The target is a type II toxin-antitoxin system RelE/ParE family toxin from Geminocystis.

Target sequence: MSLLIRVSTKASQDLEDLFNYLARENESIAFKFFDSSRETIALLAKMPNLGKSCQIANPKLKGLRQYRFKGFNKFLVFYFVSDNLLIIVRVLQGNRDIETILNKE

Starting antibody Fv, with heavy (HC) and light (LC) chains each numbered sequentially: VH: EVQLVESGGGLVQPGGSLRLSCAASGYRIYFSDINWVRQAPGKGLEWVGDILVFFNIKNYNQNFKDRFTISRDKSKNTAYLQMNSLRAEDTAVYYCARPIIEGRDGGGQSYWGQGTLVTVSS VL: DIQMTQSPSSLSASVGDRVTITCRASESIFDFDDDLFNWFQQKPGKAPKLLIYSASSLASGVPSRFSGSGSGTDFTLTISSLQPEDFATYYCHQKDIFSAAFGQGTKVEIK

Structure prediction before any mutation:
Amino acid sequence: MSLLIRVSTKASQDLEDLFNYLARENESIAFKFFDSSRETIALLAKMPNLGKSCQIANPKLKGLRQYRFKGFNKFLVFYFVSDNLLIIVRVLQGNRDIETILNKE
Amino acid sequence: EVQLVESGGGLVQPGGSLRLSCAASGYRIYFSDINWVRQAPGKGLEWVGDILVFFNIKNYNQNFKDRFTISRDKSKNTAYLQMNSLRAEDTAVYYCARPIIEGRDGGGQSYWGQGTLVTVSS
Amino acid sequence: DIQMTQSPSSLSASVGDRVTITCRASESIFDFDDDLFNWFQQKPGKAPKLLIYSASSLASGVPSRFSGSGSGTDFTLTISSLQPEDFATYYCHQKDIFSAAFGQGTKVEIK
Repeated sequence: MSLLIRVSTKASQDLEDLFNYLARENESIAFKFFDSSRETIALLAKMPNLGKSCQIANPKLKGLRQYRFKGFNKFLVFYFVSDNLLIIVRVLQGNRDIETILNKE
Repeated sequence: EVQLVESGGGLVQPGGSLRLSCAASGYRIYFSDINWVRQAPGKGLEWVGDILVFFNIKNYNQNFKDRFTISRDKSKNTAYLQMNSLRAEDTAVYYCARPIIEGRDGGGQSYWGQGTLVTVSS
Repeated sequence: DIQMTQSPSSLSASVGDRVTITCRASESIFDFDDDLFNWFQQKPGKAPKLLIYSASSLASGVPSRFSGSGSGTDFTLTISSLQPEDFATYYCHQKDIFSAAFGQGTKVEIK
């Protein structure tokens, strides 16, 4: 039993940007990141409560959760569940000001 | 640099099928979305569907969902639009595109192919 | 499904005129990704060109006489001083996680 996955435009571009960021140093690592992102998102589609709840002031993001990518613990996926959907909202590096970034959504 | 090139258009009879290709160069489509957009002669733009290639997640204009299928082949850096049960009203130029890419330092970009003409006529 | 209604469907104006095109979008079922409203320009025989993204942000290389505004369901494209090269058809566009749509287009003719 697995939720249907949907990825926002911003999250899709976050993933591409992070790939390009990693690929500047080592393309093999960048491909491993994409493999990890696929595995992690597939896991969350089966077990959406694994992520940690986020306290975000933006009411559009109520119920938001975060989870670290397997093998890339500096990167976070932000998501929530609506009906039978796992909705990927953003993918961000954990050293950024996450609350400020997400509240501008 | 970044280029999208459509191919596979041509003349087909009603009820026929045709597969369009969108070949990308200058970047890997595997990491992005690809949209199909069509334009009938003298008419406006109509979104057909898209694919988020990495996750193989597809969305379709409900008017085409049962007849059109989007797919990809990452080894060929190519996306496809399979069109079945074609009708005269499907006559159009078909574009593949990345319609909006948001800039990091401001400024947005878009990439569109030149389009491929599909003519459905008996 | 997203429905986009542009107004007017066509107009004629002189070089130097201020031109305003409006677009109204239907409601989306999932409203978690603000500012996915865009404007495109298309000249005959050419692919569309991005003018405005995220409602009001100017695309790369687009002259500053173009501007976008609006929020919610009502959006406006303004050309502050129409130039001869602005003869084209203009489309509004919106995307959500399930679908996208274009408006029916506004043809701008230079007198």

All structures and outcomes here are computed predictions, and real binding may differ.

The first step changes HC leucine 52 to phenylalanine and HC arginine 98 to phenylalanine. Predicted affinity falls. HC Phe52 keeps the contact with target Val7 and adds Ser12, but HC Phe98 cannot replace the arginine's salt bridge to target Glu16. That lost charge pair is a plausible cost, and the starting design stays.

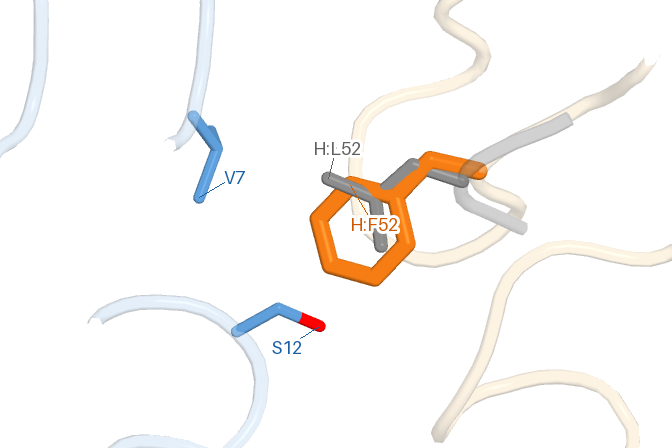
HC leucine 52 to phenylalanine beside target Val7 and Ser12, with the old side chain gray, the new one orange and target residues blue. Throughout, dashed lines are the polar contacts of just the one model drawn; some don't hold up in repeat predictions, and the text doesn't count them.

Changing HC tyrosine 30 and HC isoleucine 57 to aspartate also lowers predicted affinity. Position 30 loses its hydrogen bond to target Arg38, while position 57, formerly against target Ile5 and Arg6, only grazes Ile5. The antibody shifts, perhaps because short, charged side chains suit these partly nonpolar surfaces poorly.

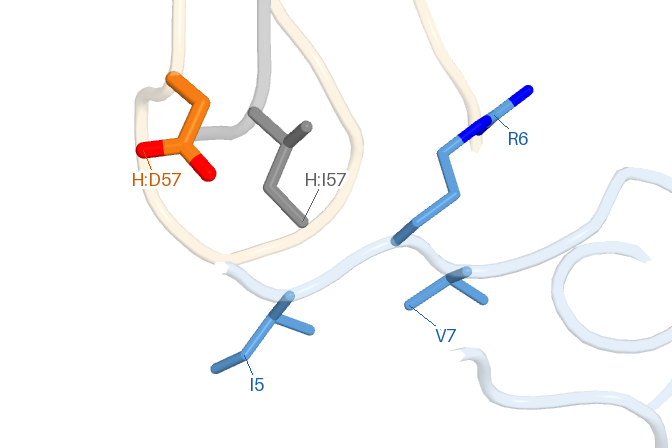
HC isoleucine 57 to aspartate, with target Ile5, Arg6 and Val7.

Next come HC phenylalanine 31 to tyrosine, HC phenylalanine 54 to lysine and LC phenylalanine 32 to glutamine. Predicted affinity falls sharply, and no reliable binding arrangement emerges. Both HC rings lay against target Phe34, and the LC ring against target Phe80, Ile87 and Val89. Adding polarity at both hydrophobic patches at once may be too much.

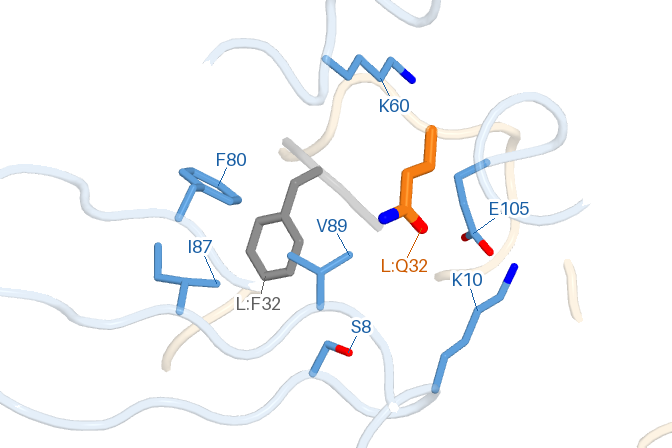
LC phenylalanine 32 to glutamine, overlaid on the earlier pose near target Phe80, Ile87 and Val89.

With HC leucine 52 to serine, HC arginine 104 to lysine and LC aspartate 31 to glutamate, predicted affinity falls. HC Ser52 no longer reaches target Val7, and HC Lys104, though still positive, loses the salt bridge to target Asp17. LC position 31 only brushes target Lys60 either way. Conserving a charge does not guarantee conserving its contact.

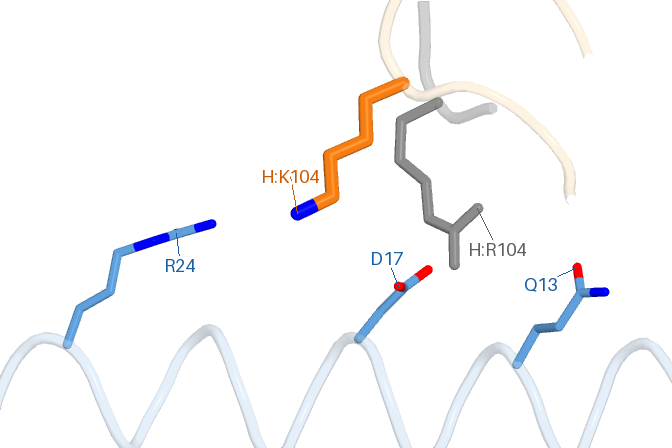
HC arginine 104 to lysine, with target Gln13, Asp17 and Arg24.

The next step combines HC arginine 28 to methionine, LC aspartate 31 to glutamate and LC phenylalanine 32 to leucine. Predicted affinity holds about level, so none is kept. HC Met28 still touches target Phe31 but gives up the salt bridge to Glu27, and LC Leu32 leaves the hydrophobic patch around target Ile87. These lost contacts appear dispensable, although the model does not show why.

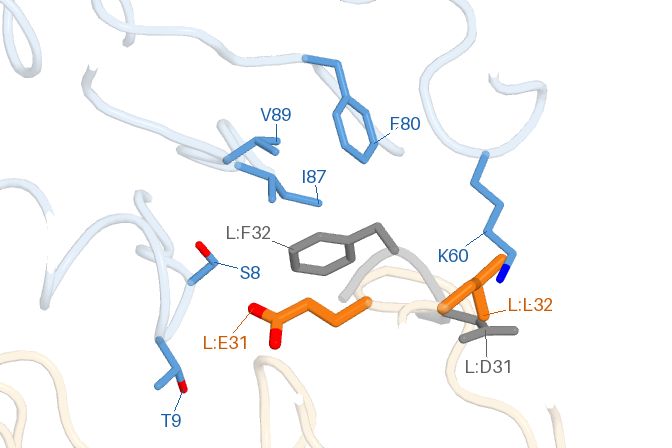
LC phenylalanine 32 to leucine and aspartate 31 to glutamate, near target Lys60, Phe80, Ile87 and Val89.

HC phenylalanine 54 to glutamine, together with LC isoleucine 97 to histidine, brings a steep fall in predicted affinity. The complex can no longer be modelled with confidence. The phenylalanine rested on target Phe34 and Arg38, and the isoleucine on target Arg6, Ser8 and Ile87. Either site, or both, may need a nonpolar side chain.

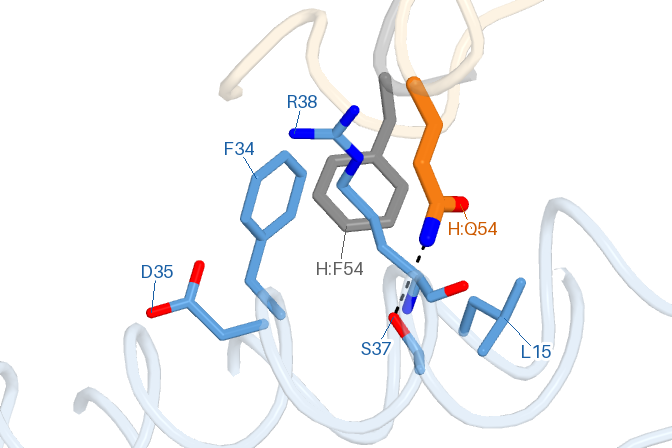
HC phenylalanine 54 to glutamine, with target Leu15, Phe34 and Arg38.

Predicted affinity falls when HC phenylalanine 54 goes to leucine and HC arginine 104 to proline. HC Leu54 trades target Phe34 for Leu15 while keeping Arg38, so it remains engaged. HC Pro104 loses target Asp17 and may also constrain the loop's backbone.

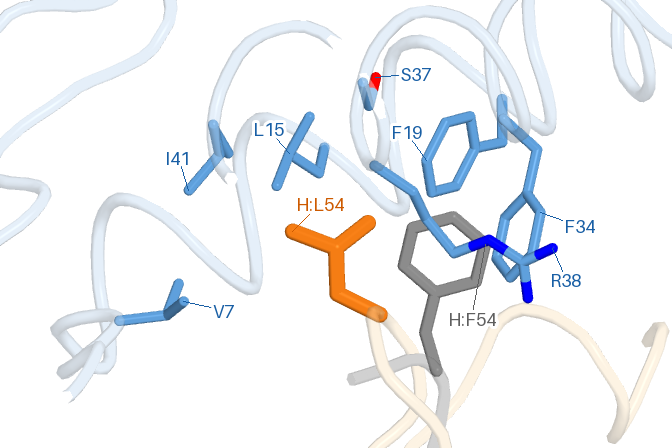
HC phenylalanine 54 to leucine, with target Leu15, Phe19, Phe34 and Arg38.

LC phenylalanine 30 to tyrosine, made alone, leaves predicted affinity essentially unchanged. The ring stays on target Ile87 but loses Ser82 and Leu85. The added hydroxyl seems tolerated without offering an advantage, and the starting design remains the best design so far.

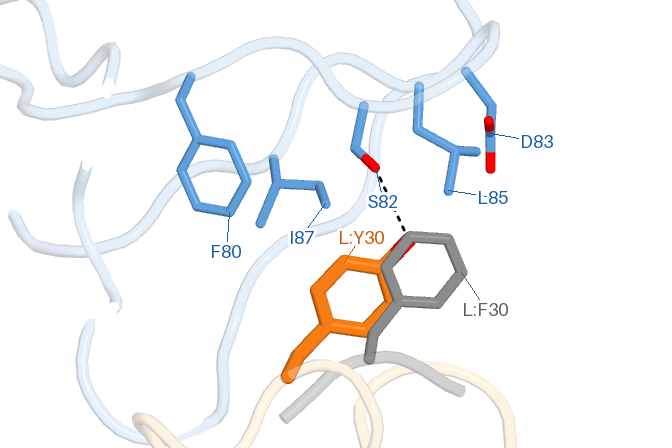
LC phenylalanine 30 to tyrosine, with target Ser82, Leu85 and Ile87.

When LC phenylalanine 98 goes to glycine, predicted affinity plunges and the antibody finds no dependable placement. The ring had covered target Arg6 and Leu85. Glycine removes that surface and loosens the backbone, and this lone substitution suggests that the position is an anchor.

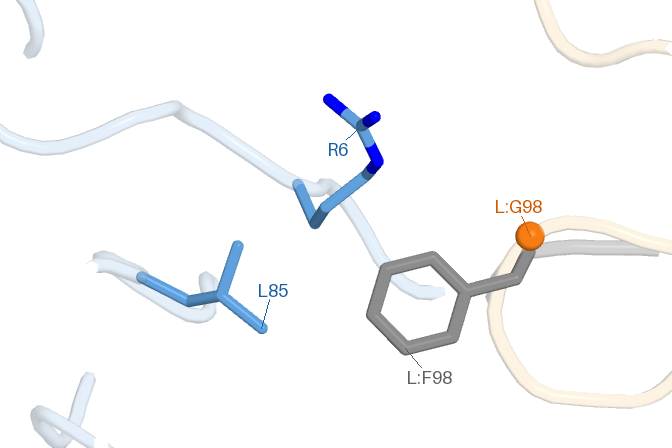
LC phenylalanine 98 to glycine, overlaid on the earlier pose beside target Arg6 and Leu85.

The following step makes HC phenylalanine 54 to leucine, HC arginine 104 to serine and LC aspartate 33 to tyrosine. Predicted affinity rises, and all three are carried forward. LC Asp33 sat near the similarly negative target Glu105, whereas the tyrosine lies against Lys10, Val89 and Glu105, plausibly replacing repulsion with packing. HC Leu54 now adds target Leu15, Phe19 and Ser37 to Phe34 and Arg38, while HC Ser104 gives up the Asp17 salt bridge. The same leucine fared worse alongside HC Pro104, so its context appears to matter.

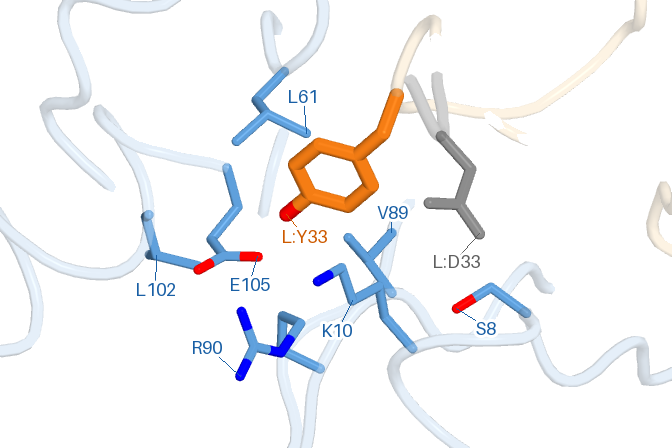
LC aspartate 33 to tyrosine, with target Lys10, Val89 and Glu105.

On this new background, HC arginine 98 to glycine and HC isoleucine 100 to valine reduce predicted affinity. The salt bridge to target Glu16 disappears, as does the backbone hydrogen bond from position 100 to target Gln13, and the antibody moves. Both links probably help to position this loop along the target helix.

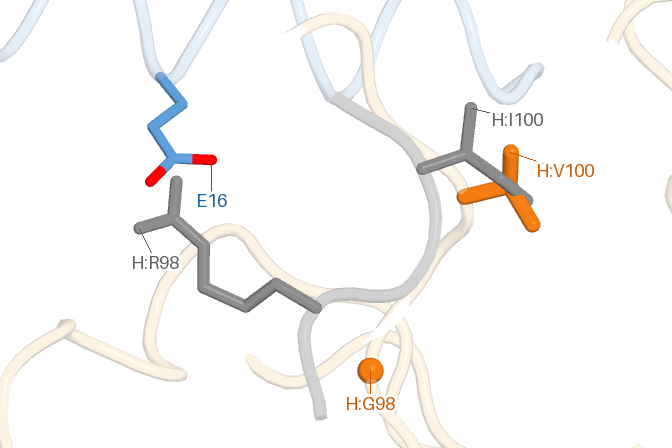
HC isoleucine 100 to valine and arginine 98 to glycine, with target Glu16.

LC phenylalanine 98 to tyrosine makes predicted affinity fall. The ring stays against target Arg6 and its hydroxyl bonds to the backbone of Ile5, but the Leu85 contact goes, and HC Leu54 loses target Phe34. A new hydrogen bond need not repay disturbed packing, and the phenylalanine stays.

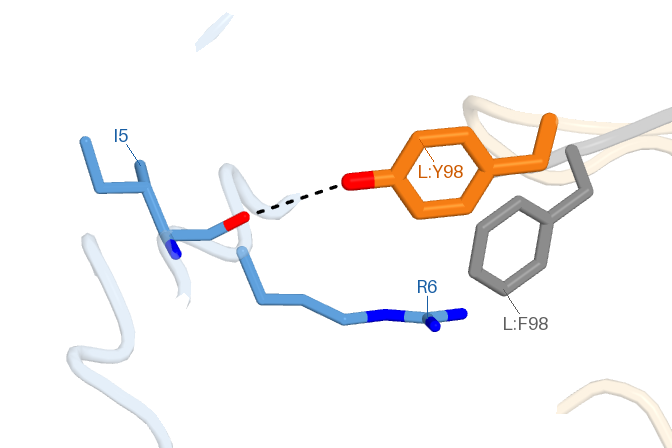
LC phenylalanine 98 to tyrosine by target Ile5 and Arg6, with the earlier binder overlaid on the new pose.

Three LC neighbours change next: phenylalanine 30 to valine, aspartate 31 to tyrosine and phenylalanine 32 to histidine. Predicted affinity falls. LC Val30 loses target Ile87, and LC His32 leaves target Leu61, Phe80, Ile87 and Val89 for Ser82. LC Tyr31 picks up target Leu85, apparently too little to compensate.

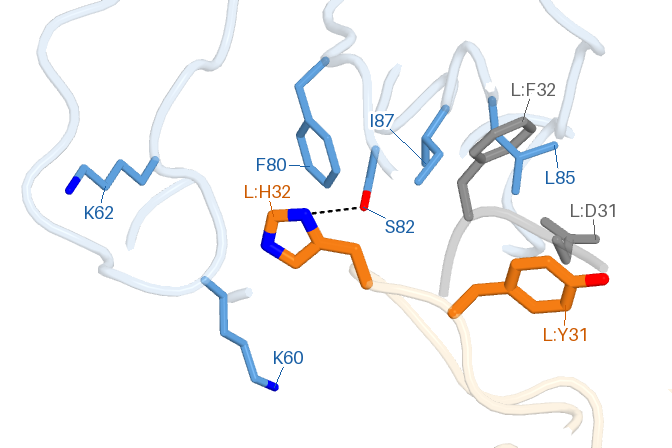
LC phenylalanine 32 to histidine and aspartate 31 to tyrosine near target Ser82 and Leu85, with the earlier binder overlaid on the new pose.

HC phenylalanine 55 to leucine raises predicted affinity and joins the best design so far. The smaller side chain keeps target Ile5 but releases Arg38 and Ile41. As the antibody shifts, HC Ser32 hydrogen-bonds to target Glu16, HC Asn56 does the same with Arg38, and HC Val53 meets Phe34. The benefit seems to lie in letting other residues settle.

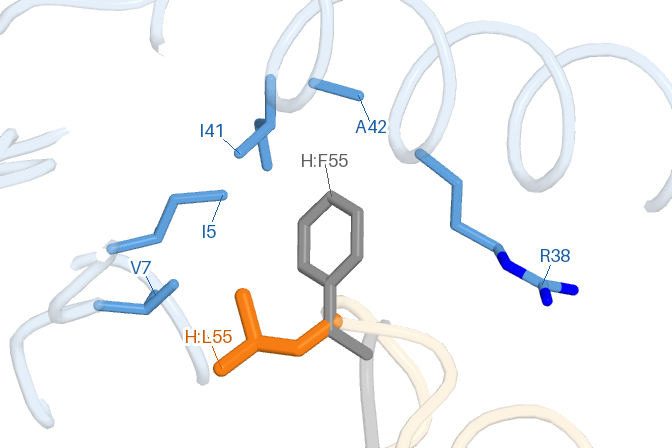
HC phenylalanine 55 to leucine, with target Ile5, Arg38 and Ile41.

With HC glycine 103 to tyrosine and LC phenylalanine 32 to asparagine, predicted affinity rises, and both are retained. HC Tyr103 rests on target Gln13, where glycine made no lasting contact. LC Asn32 exchanges packing against target Leu61, Phe80 and Val89 for a hydrogen bond to Ser82. HC Glu102 also gains a salt bridge to target Lys10, and the backbone of LC Ile29 bonds to target Arg6. The two substitutions' shares cannot be separated.

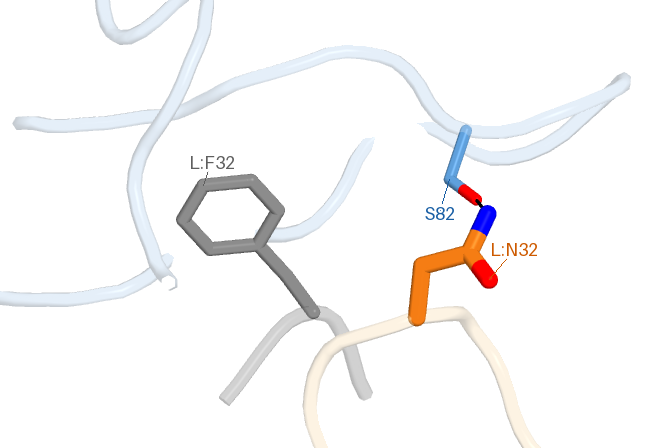
LC phenylalanine 32 to asparagine beside target Ser82, with the earlier binder overlaid on the new pose.

Another step takes LC phenylalanine 30 to valine, LC aspartate 31 to glutamate and LC leucine 36 to glycine. Predicted affinity falls a long way. LC Asp31 had by now acquired a salt bridge to target Arg6, packing against Ile87 and a backbone hydrogen bond to Ser82, while LC Leu36 also lay against Arg6. None of the replacements holds a contact and the antibody shifts, suggesting that this loop's grip around Arg6 has become important.

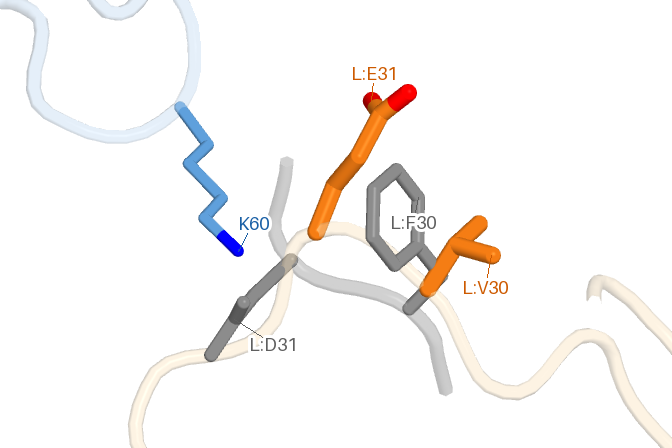
LC aspartate 31 to glutamate and phenylalanine 30 to valine near target Lys60, with the earlier binder overlaid on the new pose.

HC asparagine 56 to tryptophan, HC arginine 98 to lysine and LC tyrosine 33 to methionine produce a large fall in predicted affinity. HC Trp56 adds target Ile5 to Arg38, and HC Lys98 preserves the Glu16 salt bridge. LC Met33, however, touches only target Glu105, whereas the tyrosine hydrogen-bonded to it and nestled among Lys60, Leu61, Phe80, Ile87 and Val89. That loss is a likely contributor, though the whole pose also changes.

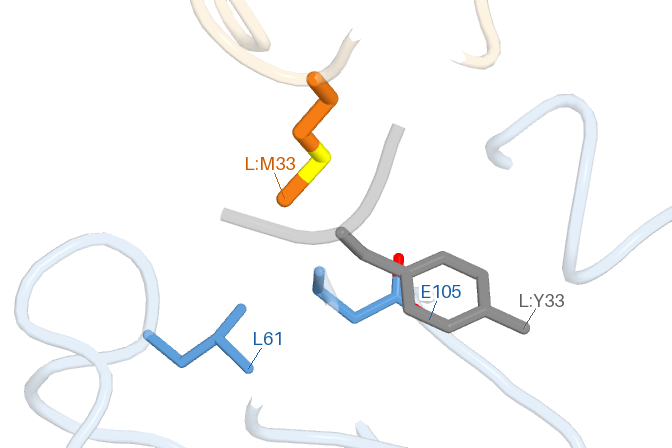
LC tyrosine 33 to methionine near target Leu61 and Glu105, with the earlier binder overlaid on the new pose.

The best design overall carries HC Leu54, Leu55, Tyr103 and Ser104 with LC Asn32 and Tyr33. Its predicted affinity is far above the start's, and its interface is modelled with confidence.

Final sequence: VH: EVQLVESGGGLVQPGGSLRLSCAASGYRIYFSDINWVRQAPGKGLEWVGDILVLLNIKNYNQNFKDRFTISRDKSKNTAYLQMNSLRAEDTAVYYCARPIIEYSDGGGQSYWGQGTLVTVSS VL: DIQMTQSPSSLSASVGDRVTITCRASESIFDNYDDLFNWFQQKPGKAPKLLIYSASSLASGVPSRFSGSGSGTDFTLTISSLQPEDFATYYCHQKDIFSAAFGQGTKVEIK

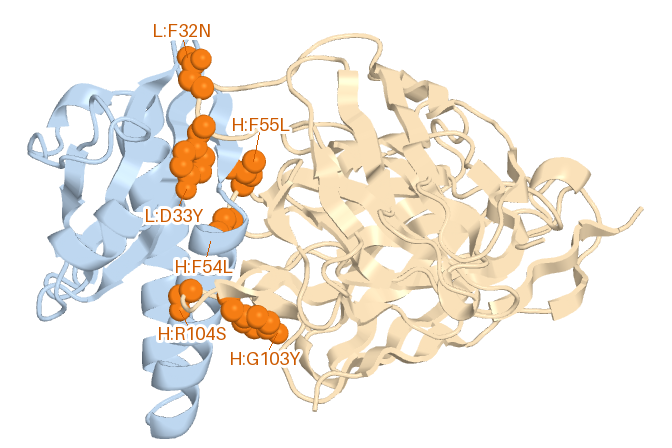
The final complex, with the target pale blue, the binder pale orange and the side chains that differ from the start as orange spheres.

On this target's helical face, the predictions favor nonpolar packing by HC Tyr30, Phe31, Val53 and Leu54 across the patch formed by target Leu15, Phe19, Phe31 and Phe34. Next to it, leucine suits HC position 55 better than phenylalanine. Polar partners border the patch, with HC Arg98 and Ser32 facing target Glu16, HC Glu102 pairing with Lys10, and HC Tyr103 resting on Gln13.

On the target's strands, the predictions favor LC Tyr33 against Phe80, Ile87 and Val89, and they accommodate a small polar LC Asn32 at Ser82. LC Asp31 and Asp96 supply negative charge for target Arg6, while LC Leu36, Ile97 and Phe98 provide nonpolar cover around Arg6 and Leu4.

The clearest thing to avoid is replacing LC Phe98, since both glycine and tyrosine lower predicted affinity on their own. Evidence from combined substitutions also argues against polar residues at HC position 54, replacing HC Arg98, placing an acid beside target Glu105, and stripping the LC contacts around target Arg6.